The target was a YwqK family antitoxin from a Pseudomonadota toxin-antitoxin system, or possibly one domain of that protein.

Target sequence: MNKYLKLSLILFLIYSCSTNEVKEPVDCVNMVYKEGMAYFEDQVFSGSCIVYTGDKKMNQLLSFKRGAPSGVHEGYYYPGEELEFRGNRKRGEIHGDYQRYHLNGEVHMSGKLKKGFRVGLWSIYDNKGKLLEERKYFNGKIIDSTTYINE

The site was a broad surface made mostly of strands and loops. The starting design, a 72-residue minibinder, laid its first helix across it and added contacts from its third.

Starting design: MSLLTKTYIILGQFQNPFAQADSPKAQKEVLKGLKKFAKKIKKLAKKDPKFKDALKEAEKRVKKYQKFLEEQ

Co-folded model of the target and the binder:
């Protein structure tokens, strides 16, 4: 057994012992839905999958806990696959921190959602990182806003 | 990919429609699309009971977002 094979086996064992919650995304095409729950390889799915375009570019990353949408949800610009938005789902609904990005990777809009509706302070930026607007939301309705003049 | 799996992937995209649609006009267009998609799922569910749960979820989303827009 040569030095490189032994080292590879050691790294594999260390990774296996420490990986109890890390999973690589699967292709969402291989998901099967039964009675409203997602399955992968005949088991209730927990993990993430990628939705691909017809030409094999990443469109979205979807996350599941025990077959239900939960955790990180990302979308990507076409065709460059730049991050377009990142949010979180809880029990099937968008919830928690949410960010949307300009094509160049700068933050466009950020804030929080609760049960699918915007809540609290939302910030809107131009593609150079300059704050343009702040909005306050209560249950998805704007209750205050401030527009910033670029000076 | 099966039609049922594709249906759930598309329906999942409607789970955050107002995170991305930040004007009343854009929100109304998203709701219109969801209603149209729910009608398609209803036709599928009449032919194949496997679509009944997807239909229930779609109709729940329509009711939730329609109520929100009517309260604006």
């Amino acid at each position: 057994m040569n030095k490189y094979l032994k080292l590879s086996l050691i790294l594999f064992l260390i990774y296996s012992c420490s990986t109890n919650e890390v999973k690589e995304p699967v292709d969402c095409v291989n998901m099967v839905y039964k009675e409203g729950m997602a399955y992968f390889e005949d088991q209730v799915f927990s993990g993430s999958c990628i939705v691909y375009t017809g030409d094999k570019k990443m469109n979205q990353l979807l996350s599941f806990k025990r077959g239900a949408p939960s955790g990180v949800h990302e979308g990507y610009y076409y065709p460059g696959e730049e991050l377009e938005f990142r949010g979180n789902r809880k029990r099937g609904e968008i919830h928690g921190d949410y960010q949307r990005y300009h094509l160049n990777g700068e933050v466009h809009m950020s804030g929080k959602l609760k049960k699918g509706f915007r809540v609290g302070l939302w910030s809107i930026y131009d593609n150079k990182g300059k704050l343009l607007e702040e909005r306050k939301y209560f249950n998805g309705k704007i209750i205050d806003s401030t527009t910033y003049i670029n000076e | 990919m099966s039609l049922l799996t594709k249906t759930y992937i598309i329906l999942g995209q409607f789970q955050n429609p107002f995170a991305q649609a930040d004007s009343p006009k854009a929100q109304k267009e998203v709701l219109k699309g969801l209603k149209k998609f729910a009608k398609k799922i209803k036709k599928l569910a009449k032919k194949d009971p496997k679509f009944k749960d997807a239909l229930k979820e779609a109709e729940k989303r329509v009711k939730k977002y329609q109520k929100f827009l009517e309260e604006q």

All structures and binding outcomes here were predicted by computer, and none was measured. Each variant mutated the parent, meaning the best binder up to that point, and was compared with it.

## Variant 1

T5N+Q15R+Q20L came out far behind in the prediction. In the parent's first helix, Thr5 had hydrogen-bonded to the backbone of target Met31, and Gln15 to target Arg89 and the Gly92 backbone. An arginine near Arg89 risked repulsion, but the variant had no reliable pose in which to check this.

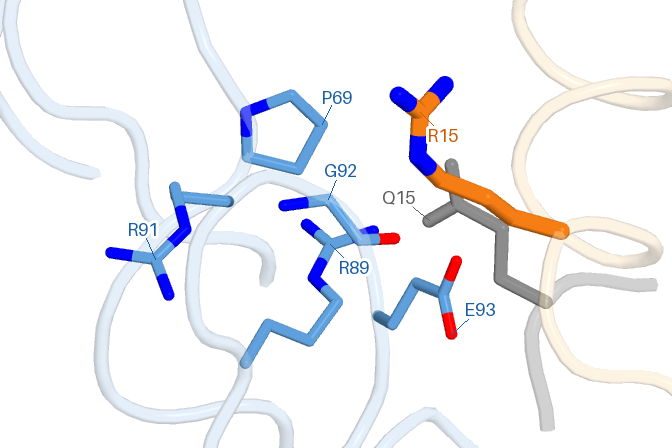
Q15R near target Arg89, Gly92 and Glu93, with the old side chain gray, the new one orange and target residues blue. In every panel, a dashed line is a polar contact in that particular model; only those that persist from model to model count as bonds in the text.

## Variant 2

Predicted affinity fell sharply with Q13D+N16G+D22E+Q72R. Binder Gln13 had rested against target Gln60, and binder Asp22 had formed a salt bridge with target Arg135. Glycine tends to destabilize helices and may have loosened the first one, though the complex was too uncertain to assign a cause.

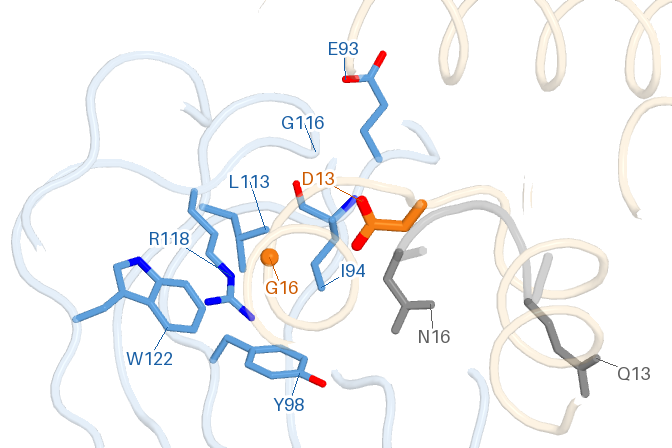
Q13D and N16G overlaid on the parent's pose, with target Ile94, Tyr98 and Arg118.

## Variant 3

Q15Y+Q20F+D53E scored below the parent in silico. Aromatic rings replaced Gln15, a hydrogen-bonding residue, and Gln20, which only grazed target Phe85, Tyr98 and Arg100. No dependable binding mode emerged to explain the loss.

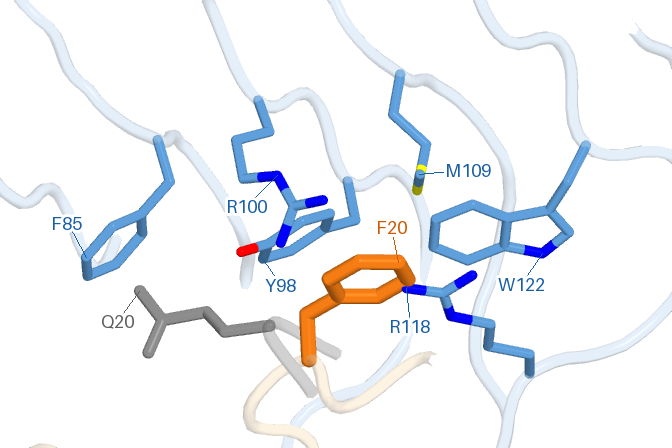
Q20F overlaid on the parent's pose, near target Phe85, Tyr98 and Arg100.

## Variant 4

With K25E+D53Y+F68W, predicted affinity rose greatly, and this became the parent. In the third helix, Trp68 kept phenylalanine's contacts with target Phe117 and Gly140, reached Lys141 and hydrogen-bonded to the Asn139 backbone. Tryptophan offers both a broader ring and an NH donor.

Binder Tyr53 lay against target Glu35 as aspartate had, without the like charge, while position 25 made no lasting contact. Either interface mutation could have driven the gain.

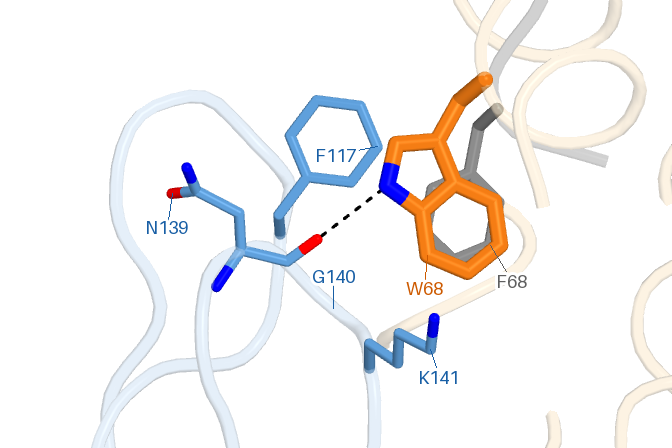
F68W beside target Phe117, Asn139, Gly140 and Lys141.

## Variant 5

Q13H was predicted to be deleterious. Binder Gln13 had packed against target Val51 and Gln60, whereas histidine only brushed Gln60 and Phe85. Nearby, binder Ile9 lost target Cys28 and Val29. The stiffer ring apparently fitted less well than glutamine's flexible chain.

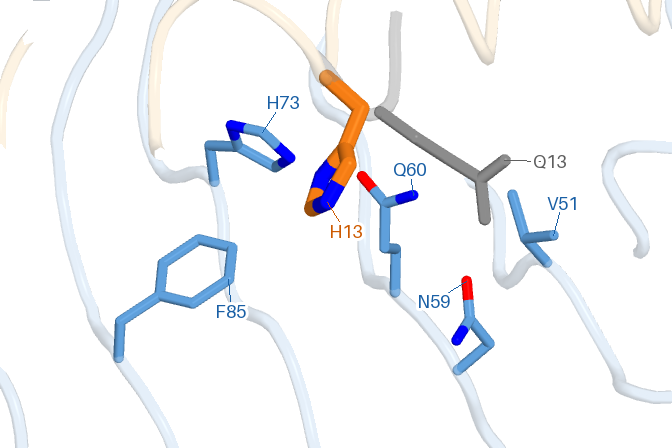
Q13H among target Val51, Gln60 and Phe85.

## Variant 6

F18L+A19L+A21N+W68Y underperformed badly in silico. Binder Leu18 lost phenylalanine's contact with target Phe117, and Leu19 lost alanine's with Tyr98. Binder Tyr68 still met target Phe117, but gave up Lys141 and hydrogen-bonded to the backbone of Gly140 instead of Asn139. Reduced aromatic packing around Phe117 was one plausible cost.

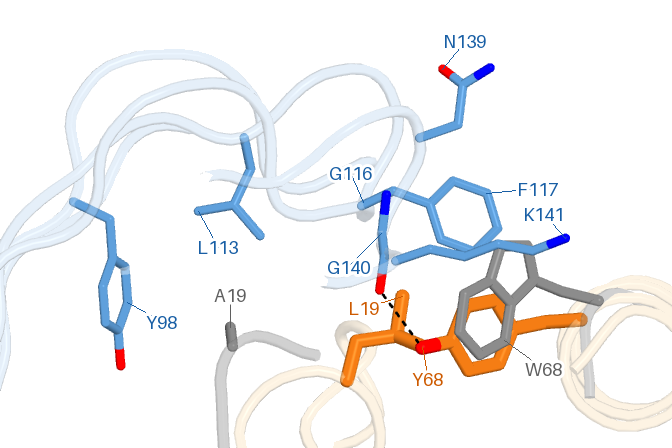
W68Y and A19L with target Tyr98, Phe117 and Gly140.

## Variant 7

Q13N+Q15F+Y53G brought a large drop in predicted affinity. The binder shifted, and the shorter Asn13 no longer met target Val51 or Gln60. Binder Phe15 kept none of glutamine's contacts with target Phe85, Ile94 and Tyr98, and Gly53 had no side chain to lay against target Glu35.

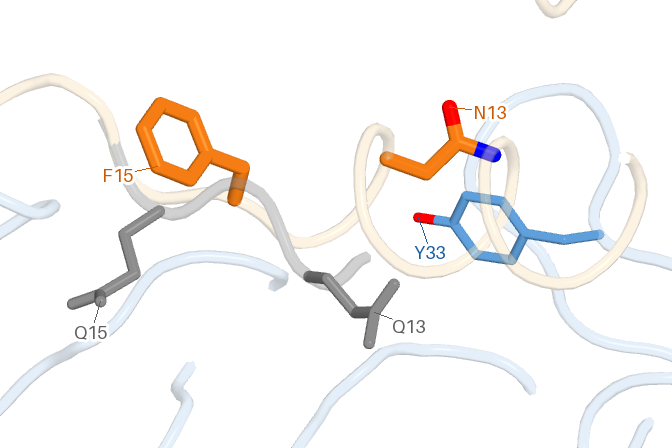
Q13N and Q15F with target Tyr33, the old binder overlaid on the new pose.

## Variant 8

F18W outperformed the parent in silico and was carried forward. Binder Trp18 still packed against target Phe117 and hydrogen-bonded to the Gly116 backbone, while this position's backbone bond to Arg118 disappeared. Binder Gln15 also gained contacts with target Gly92 and Glu93. As the only mutation, tryptophan earned the credit, probably because a larger ring with a donor suited this loop.

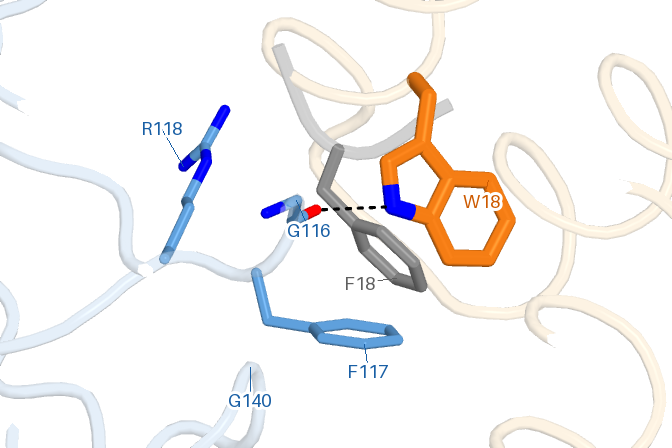
F18W beside target Gly116, Phe117 and Arg118.

## Variant 9

The prediction put N16L+D22W+Y53H far behind. In the parent, Asn16 hydrogen-bonded to target Tyr98, and Asp22 paired with target Arg118 and Arg135. Leucine's side chain cannot hydrogen-bond and tryptophan has no charge, which may explain why no credible pose was found.

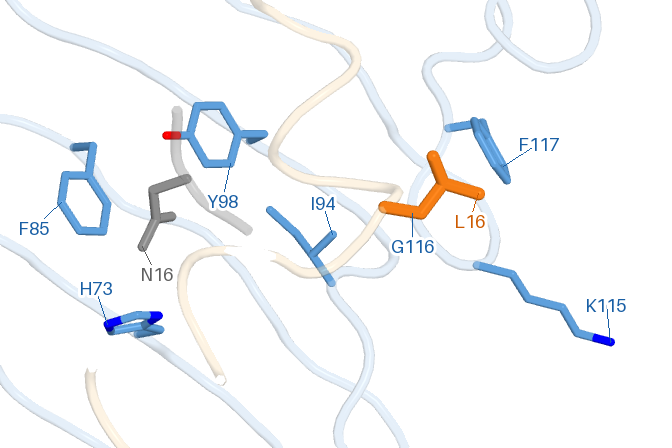
N16L overlaid on the parent's pose, near target His73, Phe85 and Tyr98.

## Variant 10

T5A+N16L+Q20E+D22W was predicted to be strongly deleterious. Besides repeating the mutations at 16 and 22, it removed Thr5's hydroxyl and put a charge on position 20, where glutamine had hydrogen-bonded to target Tyr98 and Arg100. Glutamate might seem a natural partner for Arg100, but with the pose unresolved, its own effect remained unknown.

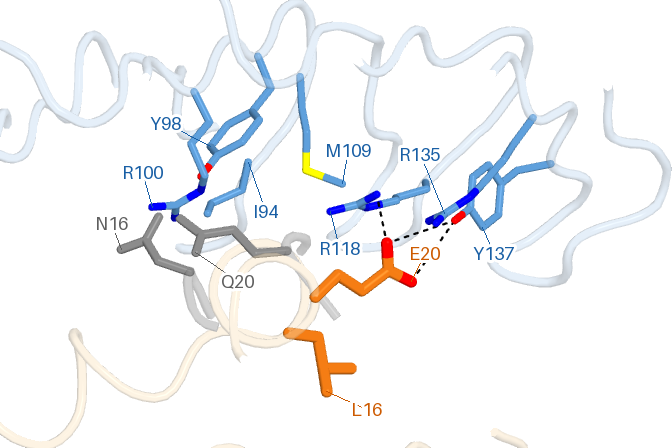
Q20E and N16L with target Tyr98, Arg100 and Arg118.

## Variant 11

Predicted affinity declined steeply for Y8L+Q15S+K64R+Q72V. Binder Arg64 preserved lysine's salt bridge with target Glu93 but lost its bond to the Lys115 backbone. Binder Leu8 left target Tyr33 and Gly36, and the short Ser15 lost glutamine's bonds to the target backbone at Gly92 and Ile94. The whole binder moved, so keeping the charge pair was evidently not enough.

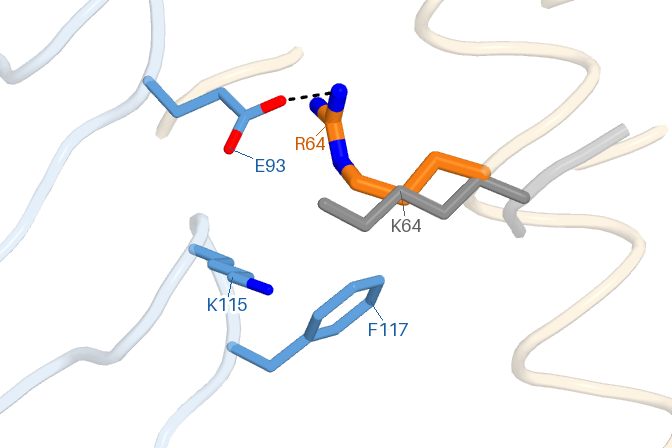
K64R beside target Glu93, Lys115 and Phe117.

## Variant 12

Q15R+N16D+W68Y scored far below the parent in silico. New salt bridges joined binder Arg15 to target Glu93 and binder Asp16 to target Arg100, and Tyr68 kept tryptophan's partners. However, Arg15 sat near the positive target Arg89 and lost the bond to the Ile94 backbone. Repulsion and the cost of stripping water from charges may have outweighed the new pairs.

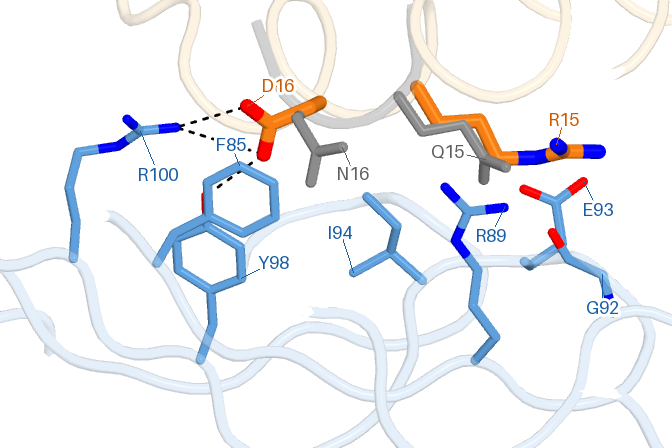
Q15R and N16D with target Arg89, Glu93 and Arg100.

## Variant 13

Y8M+N16Q+A19V+K50E came out ahead in the prediction and became the parent. The longer binder Gln16 kept asparagine's contacts with target Phe85 and Tyr98 and added a hydrogen bond to His73. Binder Val19 extended alanine's nonpolar packing to target Ile94.

Binder Glu50 bonded to the backbone of target Glu35, where lysine had made no lasting contact, while Met8 kept target Tyr33 but gave up Gly36. Modest extra reach may have helped, though no mutation was tested alone. Binder Trp18 lost its bond to target Gly116, suggesting that bond was dispensable.

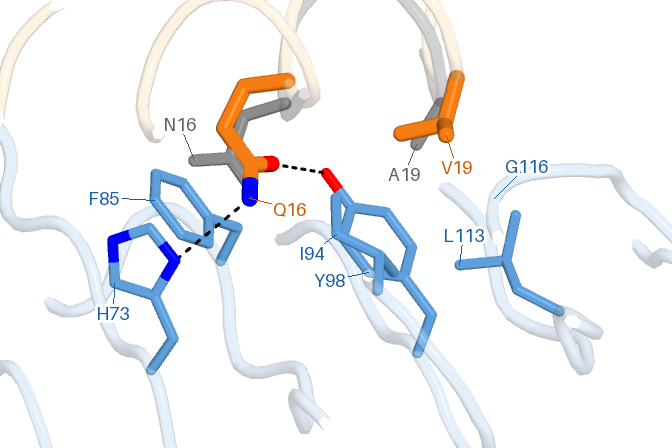
A19V and N16Q among target His73, Ile94, Tyr98 and Leu113.

## Variant 14

Q13Y alone lowered predicted affinity drastically. Binder Tyr13 lost glutamine's contact with target Gln60 and only skimmed Gly36. The first helix was repositioned, taking binder Met1 off target Cys28 and Val29, and Leu4 off Tyr33. The bulky ring probably could not fit the original arrangement.

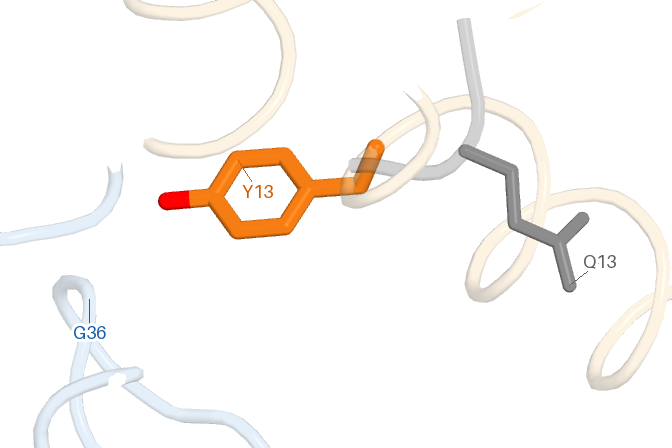
Q13Y with target Gly36, the old binder overlaid on the new pose.

## Variant 15

Q15D+Q20H+K64N+W68F trailed the parent by a wide margin in the prediction. Binder Asp15 gained a salt bridge with target Arg89 at the expense of glutamine's bonds to the target backbone, while His20 retained the bond to target Tyr98. In the third helix, Asn64 lost the salt bridge to target Glu93, and Phe68 lost target Asn139 and Lys141. The new charge pair apparently could not offset these losses.

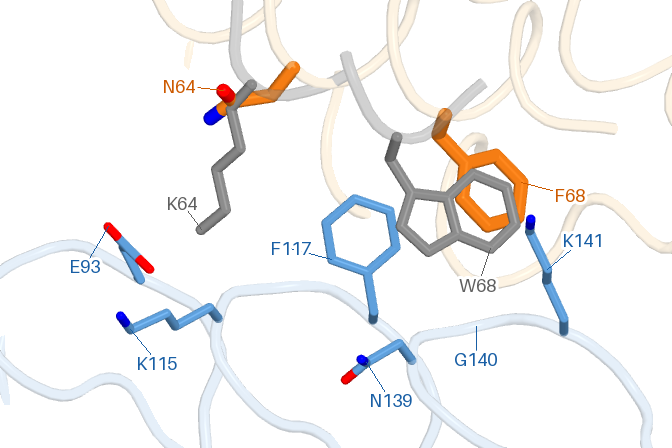
W68F and K64N with target Glu93, Phe117 and Asn139.

## Variant 16

Q20Y+D22S+E50I+Y53F was predicted to be highly deleterious. Binder Ser22 lacked the charge that had engaged target Arg118 and Arg135, and Ile50 could not reproduce glutamate's bond to the target's Glu35 backbone. The placement of the binder was uncertain, so these remained possible causes only.

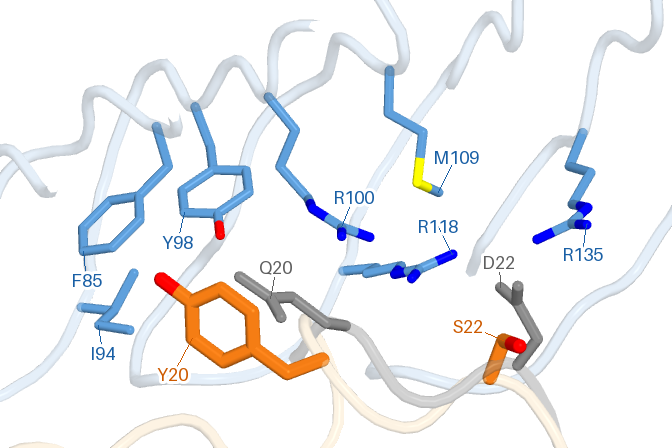
Q20Y and D22S overlaid on the parent's pose, near target Tyr98, Arg118 and Arg135.

## Variant 17

Q13Y+Q20L+E70D fell far short of the parent in silico. The binder shifted, leaving Tyr13 without a stable partner. Binder Leu20 still touched target Arg100 but lost the bonds to Tyr98 and Arg118, and position 70 stayed off the interface. Q13Y had been very costly alone, so leucine's share was unclear.

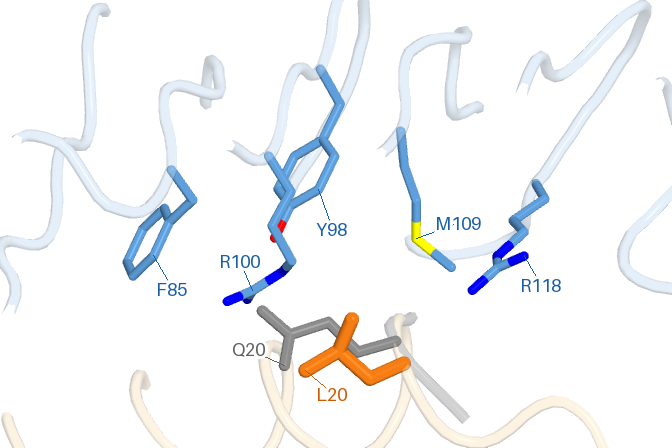
Q20L near target Tyr98, Arg100 and Arg118.

## Variant 18

Predicted affinity plunged with T5A+M8Q+Q20V+Q72K. Binder Ala5 lost threonine's hold on target Met31 and Tyr33, Gln8 left Tyr33, and Val20 lost the bond to target Tyr98. Weakening both ends of the first helix probably allowed the change in pose that followed.

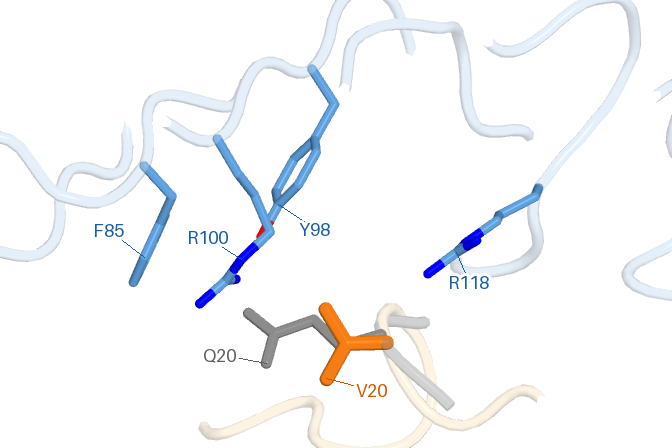
Q20V near target Tyr98, Arg100 and Arg118.

## Variant 19

Q13D underperformed heavily in silico. Binder Asp13 left target Gln60, touched Leu62 and formed a salt bridge with Arg89. The binder moved, and its Met1 and Leu4 lost their contacts with target Cys28, Val29 and Tyr33. The new charge pair seemed to come at the price of a better overall fit.

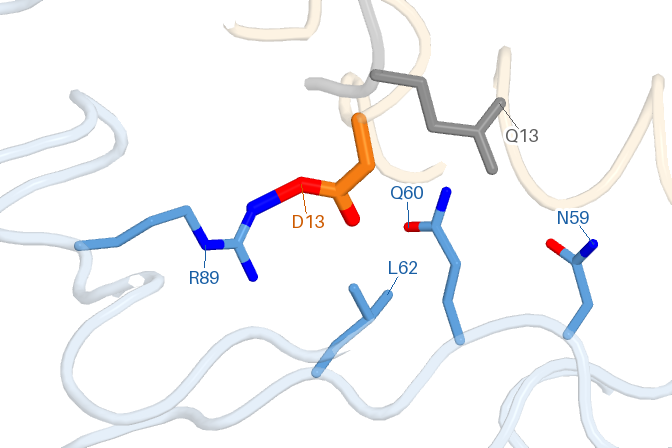
Q13D among target Gln60, Leu62 and Arg89.

## What the target wants

The best design was variant 13, which carried Y8M+N16Q+F18W+A19V+K25E+K50E+D53Y+F68W. It came out far ahead of the start in the prediction, with a confidently modelled interface.

Final design: MSLLTKTMIILGQFQQPWVQADSPEAQKEVLKGLKKFAKKIKKLAKKDPEFKYALKEAEKRVKKYQKWLEEQ

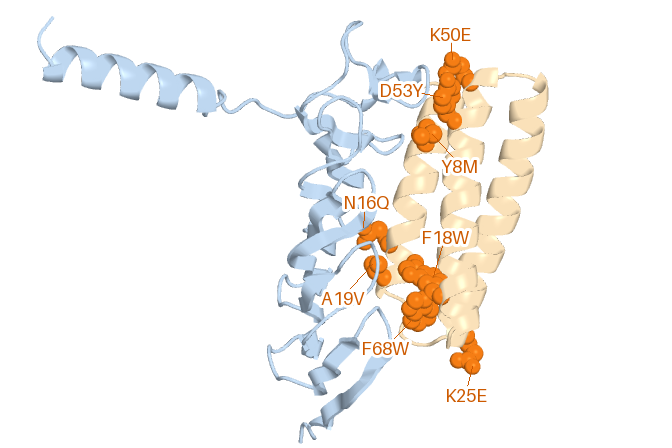
The final complex, with the target pale blue, the binder pale orange and side chains that differ from the start as orange spheres.

Along the first helix, the predictions favored nonpolar binder residues at 1, 4, 8 and 9 against the target patch containing Val29, Met31, Tyr33 and Val51, with Thr5 bonding to the Met31 backbone. Farther along, they favored neutral glutamines at binder positions 13, 15, 16 and 20, and a compact Val19 against target Ile94, Tyr98 and Leu113.

Around target Phe117, the preferred residues were tryptophans at binder positions 18 and 68. The best design also kept Asp22 against target Arg118 and Arg135 and Lys64 against target Glu93, and placed Glu50 and Tyr53 beside target Glu35. The support was most direct for Gln13 and Trp18, since the other tested positions changed only in combinations.

The predictions argued against rings or an acidic side chain at binder position 13. More tentatively, they disfavored replacing Gln15 or Gln20, shrinking the aromatics at 18 and 68, removing the charge at 22, or trading an established fit for a new salt bridge.